Editing a minibinder against ribonuclease D from Bacteroidota

Target sequence: MADLIKHSRLGFDTETKPAFKRGQTHKVALMQLSTMEVCYLFRLNKIGYPDELDEIICNPDIKKIGLSLRDDFAAIRKRSDKKPQNFIDLQSFVDEYDIDDNGLQRIYAILFGKKISKNQRLSNWEASVLSEAQKNYAAMDAWACLRIYNHLISNGSE

Starting binder sequence: SEAVRRFREALRRSRRELERLRRSGSSSSASRERLMADAFAALLALLPLLKQDADELSASEFRRHFREVARFMSAFGLEVKLVSRADQ

Modelled complex:
């Protein structure tokens, strides 16, 4: 937690076990916070929602960058009475940079000419042991949000 | 070298605490929080070495120590990944 709080910006994402049956829903199983070097993957189905994590999510001095955050905020409010603060949703933010797409893979490809995978999107995020492929996928999504934001502000802030 | 010493000390402390919890069968919230704090202190001591030349640690030694901390933290539901070249 001390490493995370020294950064002014973090990449953010969550993962939930897919619901394949009518009426089936699942709670968020994984919340990711990423620096440019290290991604922290909090397995909420195993550890609950720790106070230290809630403090970061609600810290107005730490910017969290994610994509399509409405569902993420709903999930956080189910676990905490505090309001999430200082989030940037890339889905609307990229409009300021004339990017018409709003999907993470497409935005990343437009800016960097590289693809990021969706191959673990529908995997079981409540598994007792996450595979290396699952961990890499989840970390990449959170990190990519941070990389996109940092790239845009460095090109546009002069 | 001071960073390496702090890392090794924090890791030894975390290992001892984990072994105590396994023997007692205790999984109280306070015990888990203390253990997470020790593991996090070890990671915090290691991370500055990631950006430095290999004067104190080689890249392979750094990755080995990082994996050890990551495995320890994974037992408590926190996964940690190096992401500096994640788009490869």
């Amino acid at each position: 937690m001390a490493d995370l709080i020294k950064h002014s910006r973090l990449g953010f994402d969550t993962e939930t076990k897919p619901a394949f049956k009518r009426g089936q829903t699942h709670k968020v199983a994984l919340m990711q916070l990423s620096t440019m070097e290290v991604c922290y993957l909090f397995r909420l189905n195993k550890i609950g929602y720790p106070d230290e994590l809630d403090e970061i999510i609600c810290n107005p001095d730490i910017k969290k960058i994610g994509l399509s955050l409405r569902d993420d905020f709903a999930a956080i409010r189910k676990r905490s009475d505090k309001k999430p603060q200082n989030f940037i949703d890339l889905q609307s933010f990229v409009d300021e940079y004339d990017i018409d797409d709003n999907g993470l893979q497409r935005i990343y490809a437009i800016l960097f000419g590289k693809k990021i995978s969706k191959n673990q999107r529908l995997s079981n995020w409540e598994a007792s042991v996450l595979s290396e492929a699952q961990k890499n996928y989840a970390a990449m999504d959170a990190w990519a949000c941070l990389r996109i934001y940092n790239h845009l502000i460095s090109n546009g802030s002069e | 070298s001071e960073a390496v010493r702090r890392f090794r000390e924090a890791l030894r402390r975390s290992r001892r605490e984990l072994e105590r919890l396994r023997r007692s069968g205790s999984s109280s919230s306070a015990s888990r929080e203390r253990l997470m704090a020790d593991a996090f202190a070890a990671l915090l001591a290691l991370l500055p070495l990631l950006k430095q030349d290999a004067d104190e640690l080689s890249a392979s030694e750094f990755r080995r120590h990082f994996r050890e901390v990551a495995r320890f933290m994974s037992a408590f539901g926190l996964e940690v990944k190096l992401v500096s070249r994640a788009d490869q």

The structures and binding effects described here are a model's predictions, and none has been measured.

1. The first mutant combines p.Leu47Val in the binder's second helix with p.Glu79Gln in its strand. Leu47 grazes target Tyr40, while Glu79 pairs its backbone with target Leu41, rests against Arg43 and forms a salt bridge with Lys135. Predicted affinity decreases, and the complex cannot be modelled reliably. Losing the charge may matter, but either edit could be responsible.

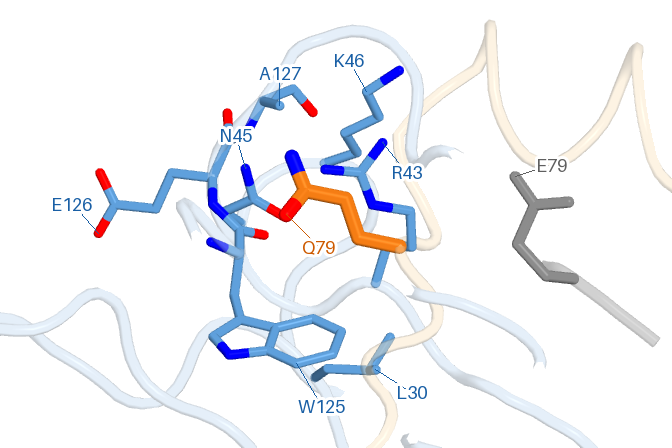
Edit p.Glu79Gln overlaid on the earlier pose near target Arg43 and Lys46, with the old side chain gray, the new one orange and target residues blue. In every panel, a dashed line is a polar contact in that particular model; some don't hold up in repeat predictions, and the text doesn't count them.

2. The edit p.Lys81Arg changes a strand residue that bonds to the target's Cys39 backbone and Asn136, packs against Lys135 and Ala139, and pairs with Glu132. Predicted affinity is essentially unchanged. Arginine keeps these contacts, though its charge lies near target Lys135, and seems to offer nothing extra.

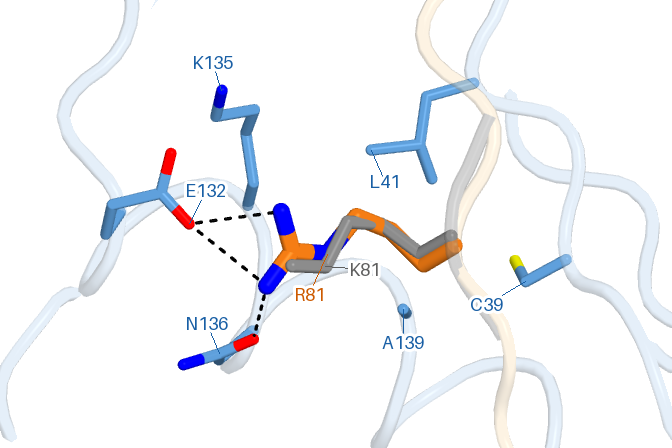
Edit p.Lys81Arg among target Glu132, Lys135, Asn136 and Ala139.

3. Just before the strand, p.Gly77Tyr replaces a loop glycine whose backbone hydrogen-bonds to that of target Arg43. This mutant is inferior by the score and has no dependable pose. The loop may need glycine's flexibility or lack room for a ring.

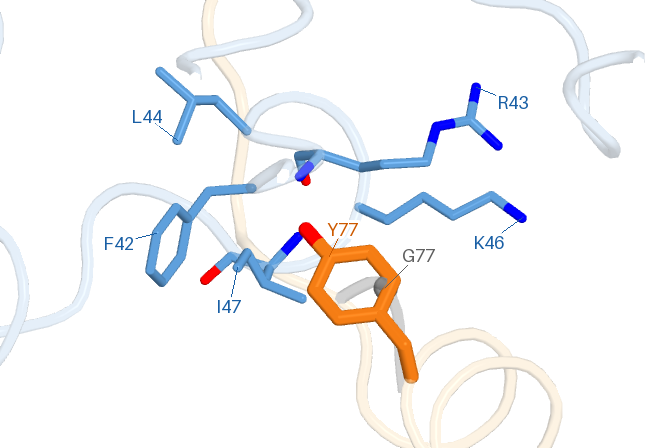
Edit p.Gly77Tyr overlaid on the earlier pose near target Phe42, Arg43 and Lys46.

4. Here p.Lys81Val, at the position that pairs with target Glu132, joins p.Asp87Asn in the last helix. Asp87 forms salt bridges with target Lys114 and Arg147, bonds to Tyr108 and touches Trp143. The score is about level with the starting design's. Asn87 keeps only Trp143, while Val81 gives up Glu132 and Asn136 but reaches target Leu41. That nonpolar contact might offset the lost polar ones.

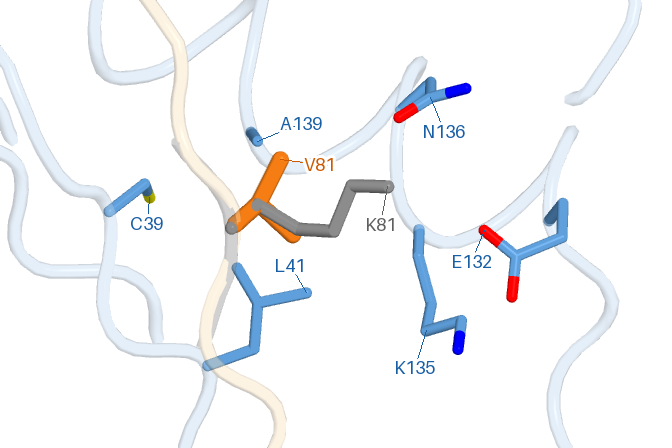
Edit p.Lys81Val near target Leu41, Glu132 and Ala139.

5. This mutant couples p.Lys81Val with p.Lys51Arg, at a loop lysine salt-bridged to target Glu37. Again, predicted affinity hardly moves. Arg51 merely rests against that glutamate and Val81 packs as in the previous mutant, suggesting that neither lysine's salt bridge is essential.

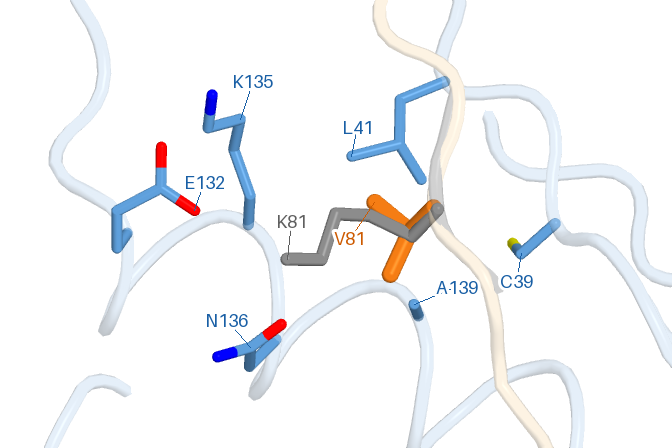
Edit p.Lys81Val beside target Cys39, Leu41 and Lys135.

6. The edits p.Met36Arg and p.Leu44Ala both fall in the second helix, where Met36 has no lasting target contact and Leu44 brushes target Ala2 and Asp3. Predicted affinity increases, making this the best design so far. Arg36 forms a salt bridge with target Glu52, and Ala44 lightly touches Ala2. The new charge pair is a plausible cause, although trimming the leucine could also help.

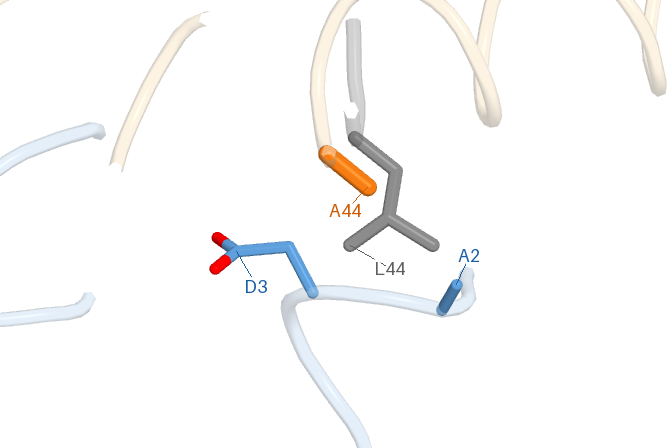
Edit p.Leu44Ala beside target Ala2 and Asp3.

7. Next come p.Phe40His, at a helix residue lying against target Met1 and Tyr40, and p.Lys81Trp, at the partner of target Glu132. The mutant is superior by the score, and both edits are kept. His40 hydrogen-bonds to the backbone of target Met1. Trp81 loses the salt bridge but retains the Cys39 and Asn136 bonds and spreads over target Glu132, Lys135, Asn136 and Ala139. Broader packing may contribute, though this pair cannot separate the two effects.

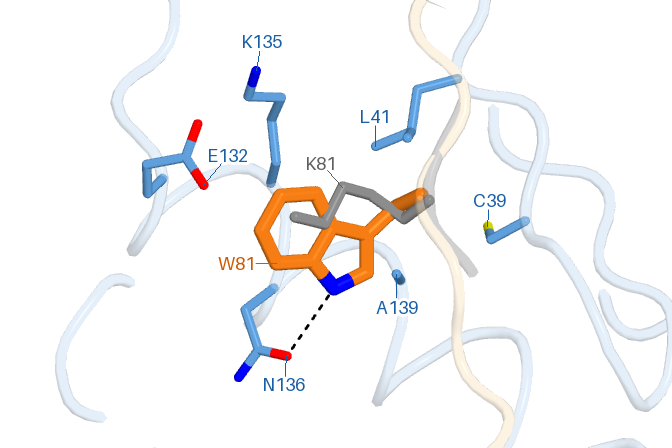
Edit p.Lys81Trp against target Glu132, Lys135, Asn136 and Ala139.

8. The edit p.Leu47Phe enlarges a side chain that now touches target Asp3 and Val38. Predicted affinity decreases sharply. Of those two, phenylalanine keeps only Val38, and binder Asp87 loses its bonds to target Tyr108 and Arg147. The rigid ring probably fits poorly and shifts the binder.

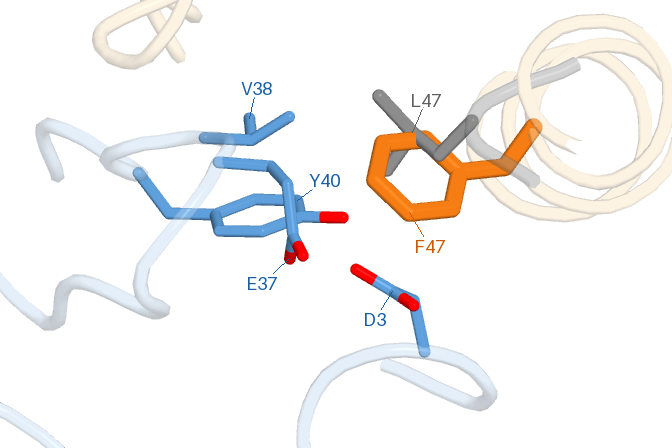
Edit p.Leu47Phe near target Asp3, Val38 and Tyr40.

9. With p.Glu33Arg, the charge is reversed at a second-helix position that makes no persistent target contact. A large increase in predicted affinity makes this the best design so far. Arg33 lies against target Glu52, close to Asp51, and binder His40 trades its Met1 hydrogen bond for packing on target Tyr40. Replacing repulsion with attraction near this acidic patch is the likely explanation.

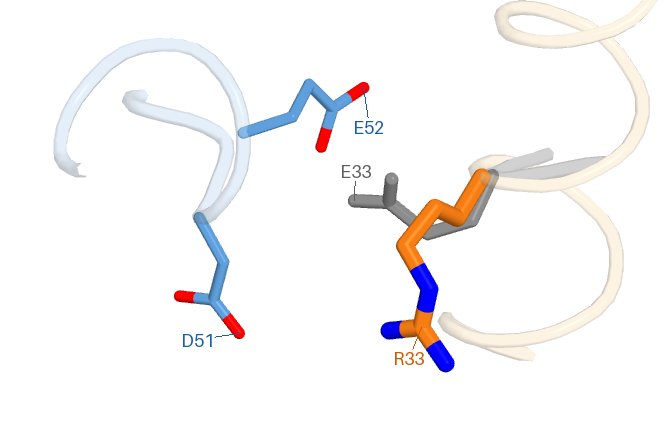
Edit p.Glu33Arg near target Asp51 and Glu52, with the old binder overlaid on the new pose.

10. This mutant carries p.Arg33Leu, p.Leu78Met and p.Asp87Asn. Arg33 touches target Glu52, Leu78 in the strand touches Phe42, and Asp87 engages Tyr108, Lys114, Trp143 and Arg147. The result is far inferior by the score. Met78 still meets Phe42, but Leu33 has no stable partner and Asn87 touches only target Met140. Removing two well-placed charges probably costs more than the methionine does.

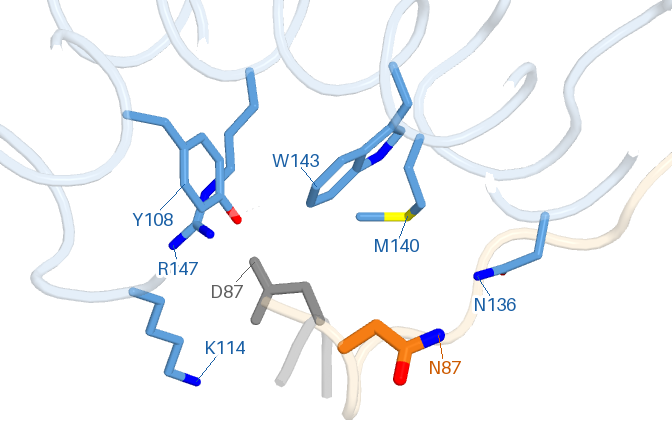
Edit p.Asp87Asn near target Lys114, Met140 and Arg147.

11. The edits are p.Leu47Thr, p.Glu79Gln and p.Val83Thr. Leu47 contacts target Asp3 and Val38, and Glu79 pairs with Lys135. Val83, in the last helix, bonds to the target's Glu37 backbone and packs against Val38 and Trp143. Predicted affinity decreases steeply, with no trustworthy pose. Like the first mutant, this one shrinks residue 47 and neutralizes residue 79, so the cause remains ambiguous.

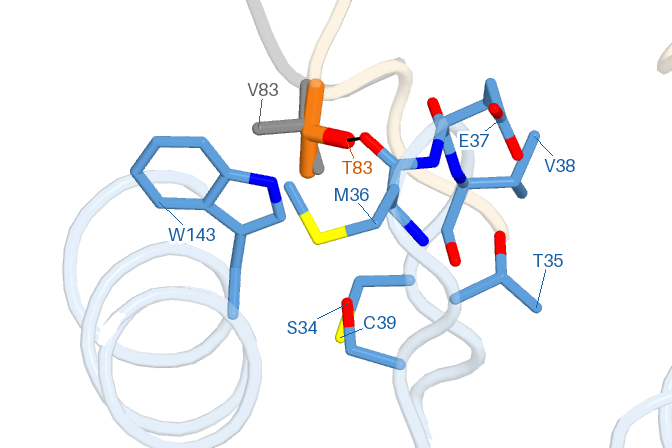
Edit p.Val83Thr near target Glu37, Val38 and Trp143.

12. On its own, p.Trp81Val removes the ring covering target Glu132, Lys135, Asn136 and Ala139. The mutant proves much inferior by the score. Valine preserves the backbone bond and touches target Leu41, but loses Glu132 and Asn136. Since valine earlier seemed roughly equal to lysine, tryptophan probably accounts for some of the seventh mutant's gain.

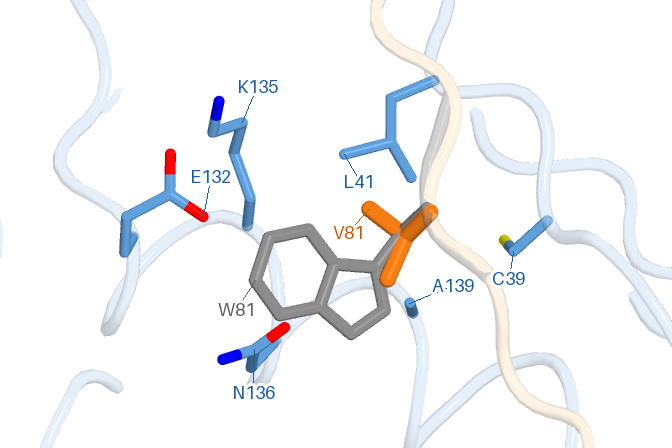
Edit p.Trp81Val among target Leu41, Glu132, Asn136 and Ala139.

13. The edit p.Glu79Asp shortens the side chain that reaches target Arg43 and Lys135 while preserving its charge. There is a large decrease in predicted affinity. Aspartate keeps the backbone bond to target Leu41 but loses the Arg43 contact and the Lys135 salt bridge. Charge evidently needs enough reach to be useful here.

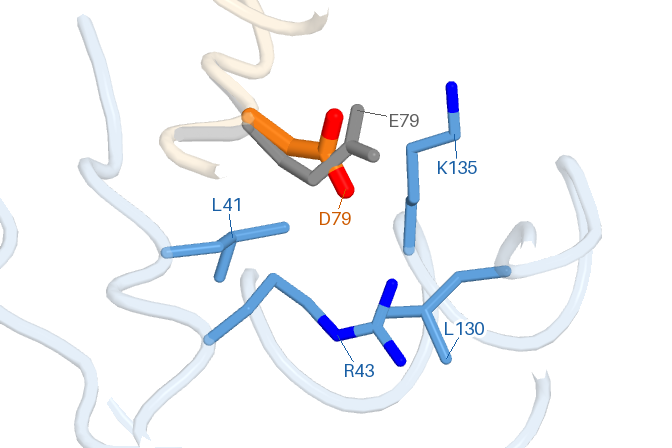
Edit p.Glu79Asp near target Leu41, Arg43 and Lys135.

14. Now p.Asp87Asn is tested alone, neutralizing the partner of target Lys114 and Arg147. Predicted affinity decreases greatly. Asn87 loses both salt bridges, along with Tyr108 and Trp143, and only skims target Asn136. The charge appears to anchor the binder's tail in this design; the contacts do not settle why the fourth mutant tolerated its loss.

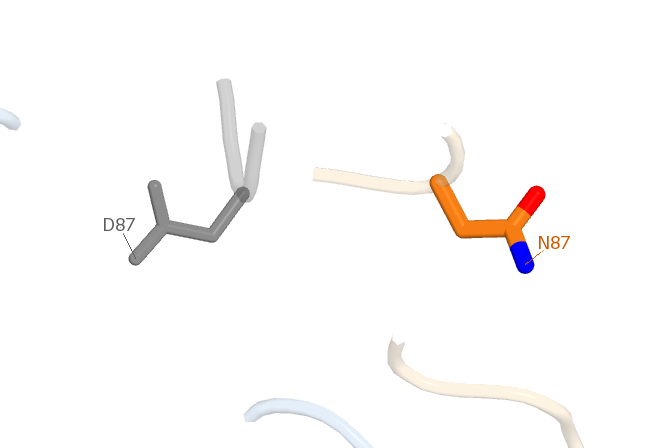
Edit p.Asp87Asn with the old binder overlaid on the new pose, and no target residue near enough to draw.

15. This mutant brings together p.Ala37Glu, p.Leu43Val and p.Val83Gly. In the second helix, Ala37 has no regular partner and Leu43 touches target Tyr40, while Val83 sits against target Glu37, Val38 and Trp143. The combination is superior by the score and becomes the best design so far. The binder's new Glu37 brushes target Met1 and Glu52, Val43 retains Tyr40, and Gly83 keeps only its backbone bond. Binder Trp81 shifts toward target Cys39, Met140 and Trp143, and His40 gains target Phe42. Smaller side chains may let these rings settle in, but no edit can be credited individually.

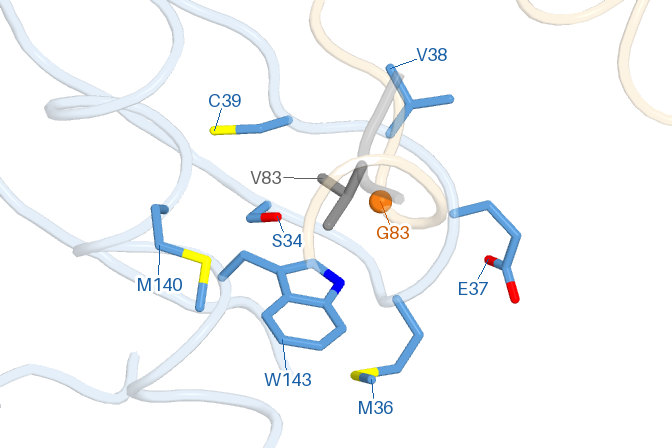
Edit p.Val83Gly near target Glu37, Val38, Met140 and Trp143.

16. The next edits are p.Ala75Gln, p.Val80Leu and p.Trp81Val. Ala75 in the third helix makes no steady contact, Val80 in the strand lies on target Val38 and Tyr40, and Trp81 extends to Met140 and Trp143. The mutant is far inferior by the score. Gln75 finds no partner and Leu80 keeps the same neighbours, whereas Val81 loses target Asn136, Met140 and Trp143. As in the twelfth mutant, the missing ring is the likeliest cause.

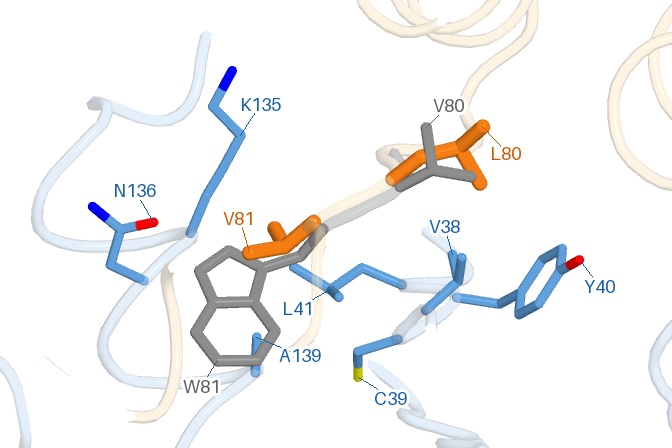
Edits p.Trp81Val and p.Val80Leu near target Val38, Tyr40, Lys135 and Ala139.

17. The edit p.Leu78Ile, at the residue against target Phe42, accompanies p.Arg85Asp in the last helix, where Arg85 forms a salt bridge with target Glu132 and a hydrogen bond with Asn136. Predicted affinity decreases substantially. Ile78 still touches Phe42, but Asp85 has no lasting contact. Repulsion from Glu132 is plausible, though isoleucine's branching may also count.

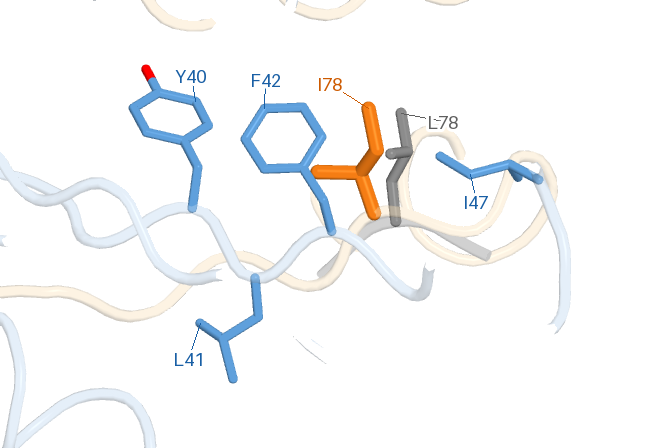
Edit p.Leu78Ile near target Tyr40, Phe42 and Ile47.

The best design overall is the fifteenth mutant, which has a confidently modelled interface and far higher predicted affinity than the start. It carries p.Glu33Arg, p.Met36Arg, p.Ala37Glu, p.Phe40His, p.Leu43Val, p.Leu44Ala, p.Lys81Trp and p.Val83Gly.

Final binder sequence: SEAVRRFREALRRSRRELERLRRSGSSSSASRRRLREDAHAAVAALLPLLKQDADELSASEFRRHFREVARFMSAFGLEVWLGSRADQ

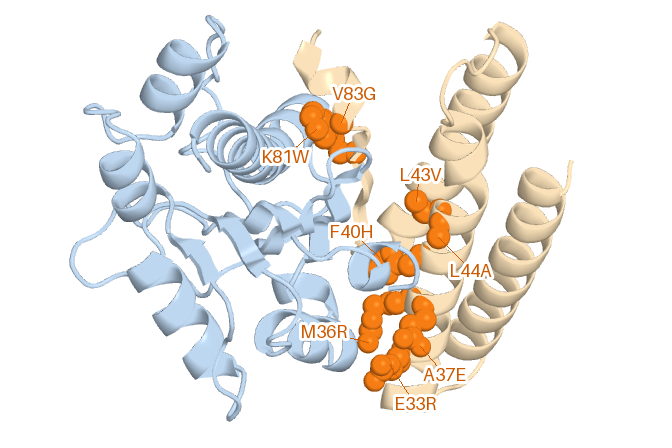
The final complex, with the target pale blue, the binder pale orange and side chains that differ from the start as orange spheres.

The predictions favor a binder whose backbone, at positions 77, 79, 81 and 83, pairs with the target stretch from Glu37 to Arg43. Along it, they favor glycine at 77, a full-length glutamate at 79 for target Lys135, and tryptophan at 81 to cover target Asn136, Ala139, Met140 and Trp143. Nonpolar residues at binder 43, 78 and 80 meet target Val38, Tyr40 and Phe42, as His40 does for the latter two. The small residues at 43, 44 and 83 are supported only in combination with other edits.

Around this core, the models prefer complementary charges: arginines at binder 33 and 36 for target Glu52 and Glu55, probably arginine at 85 for Glu132, and aspartate at 87 for Lys114. They argue against an aromatic ring at binder 47 or 77, an acid at 33, a shorter acid at 79, valine in place of Trp81, and neutralizing Asp87 in the improved design.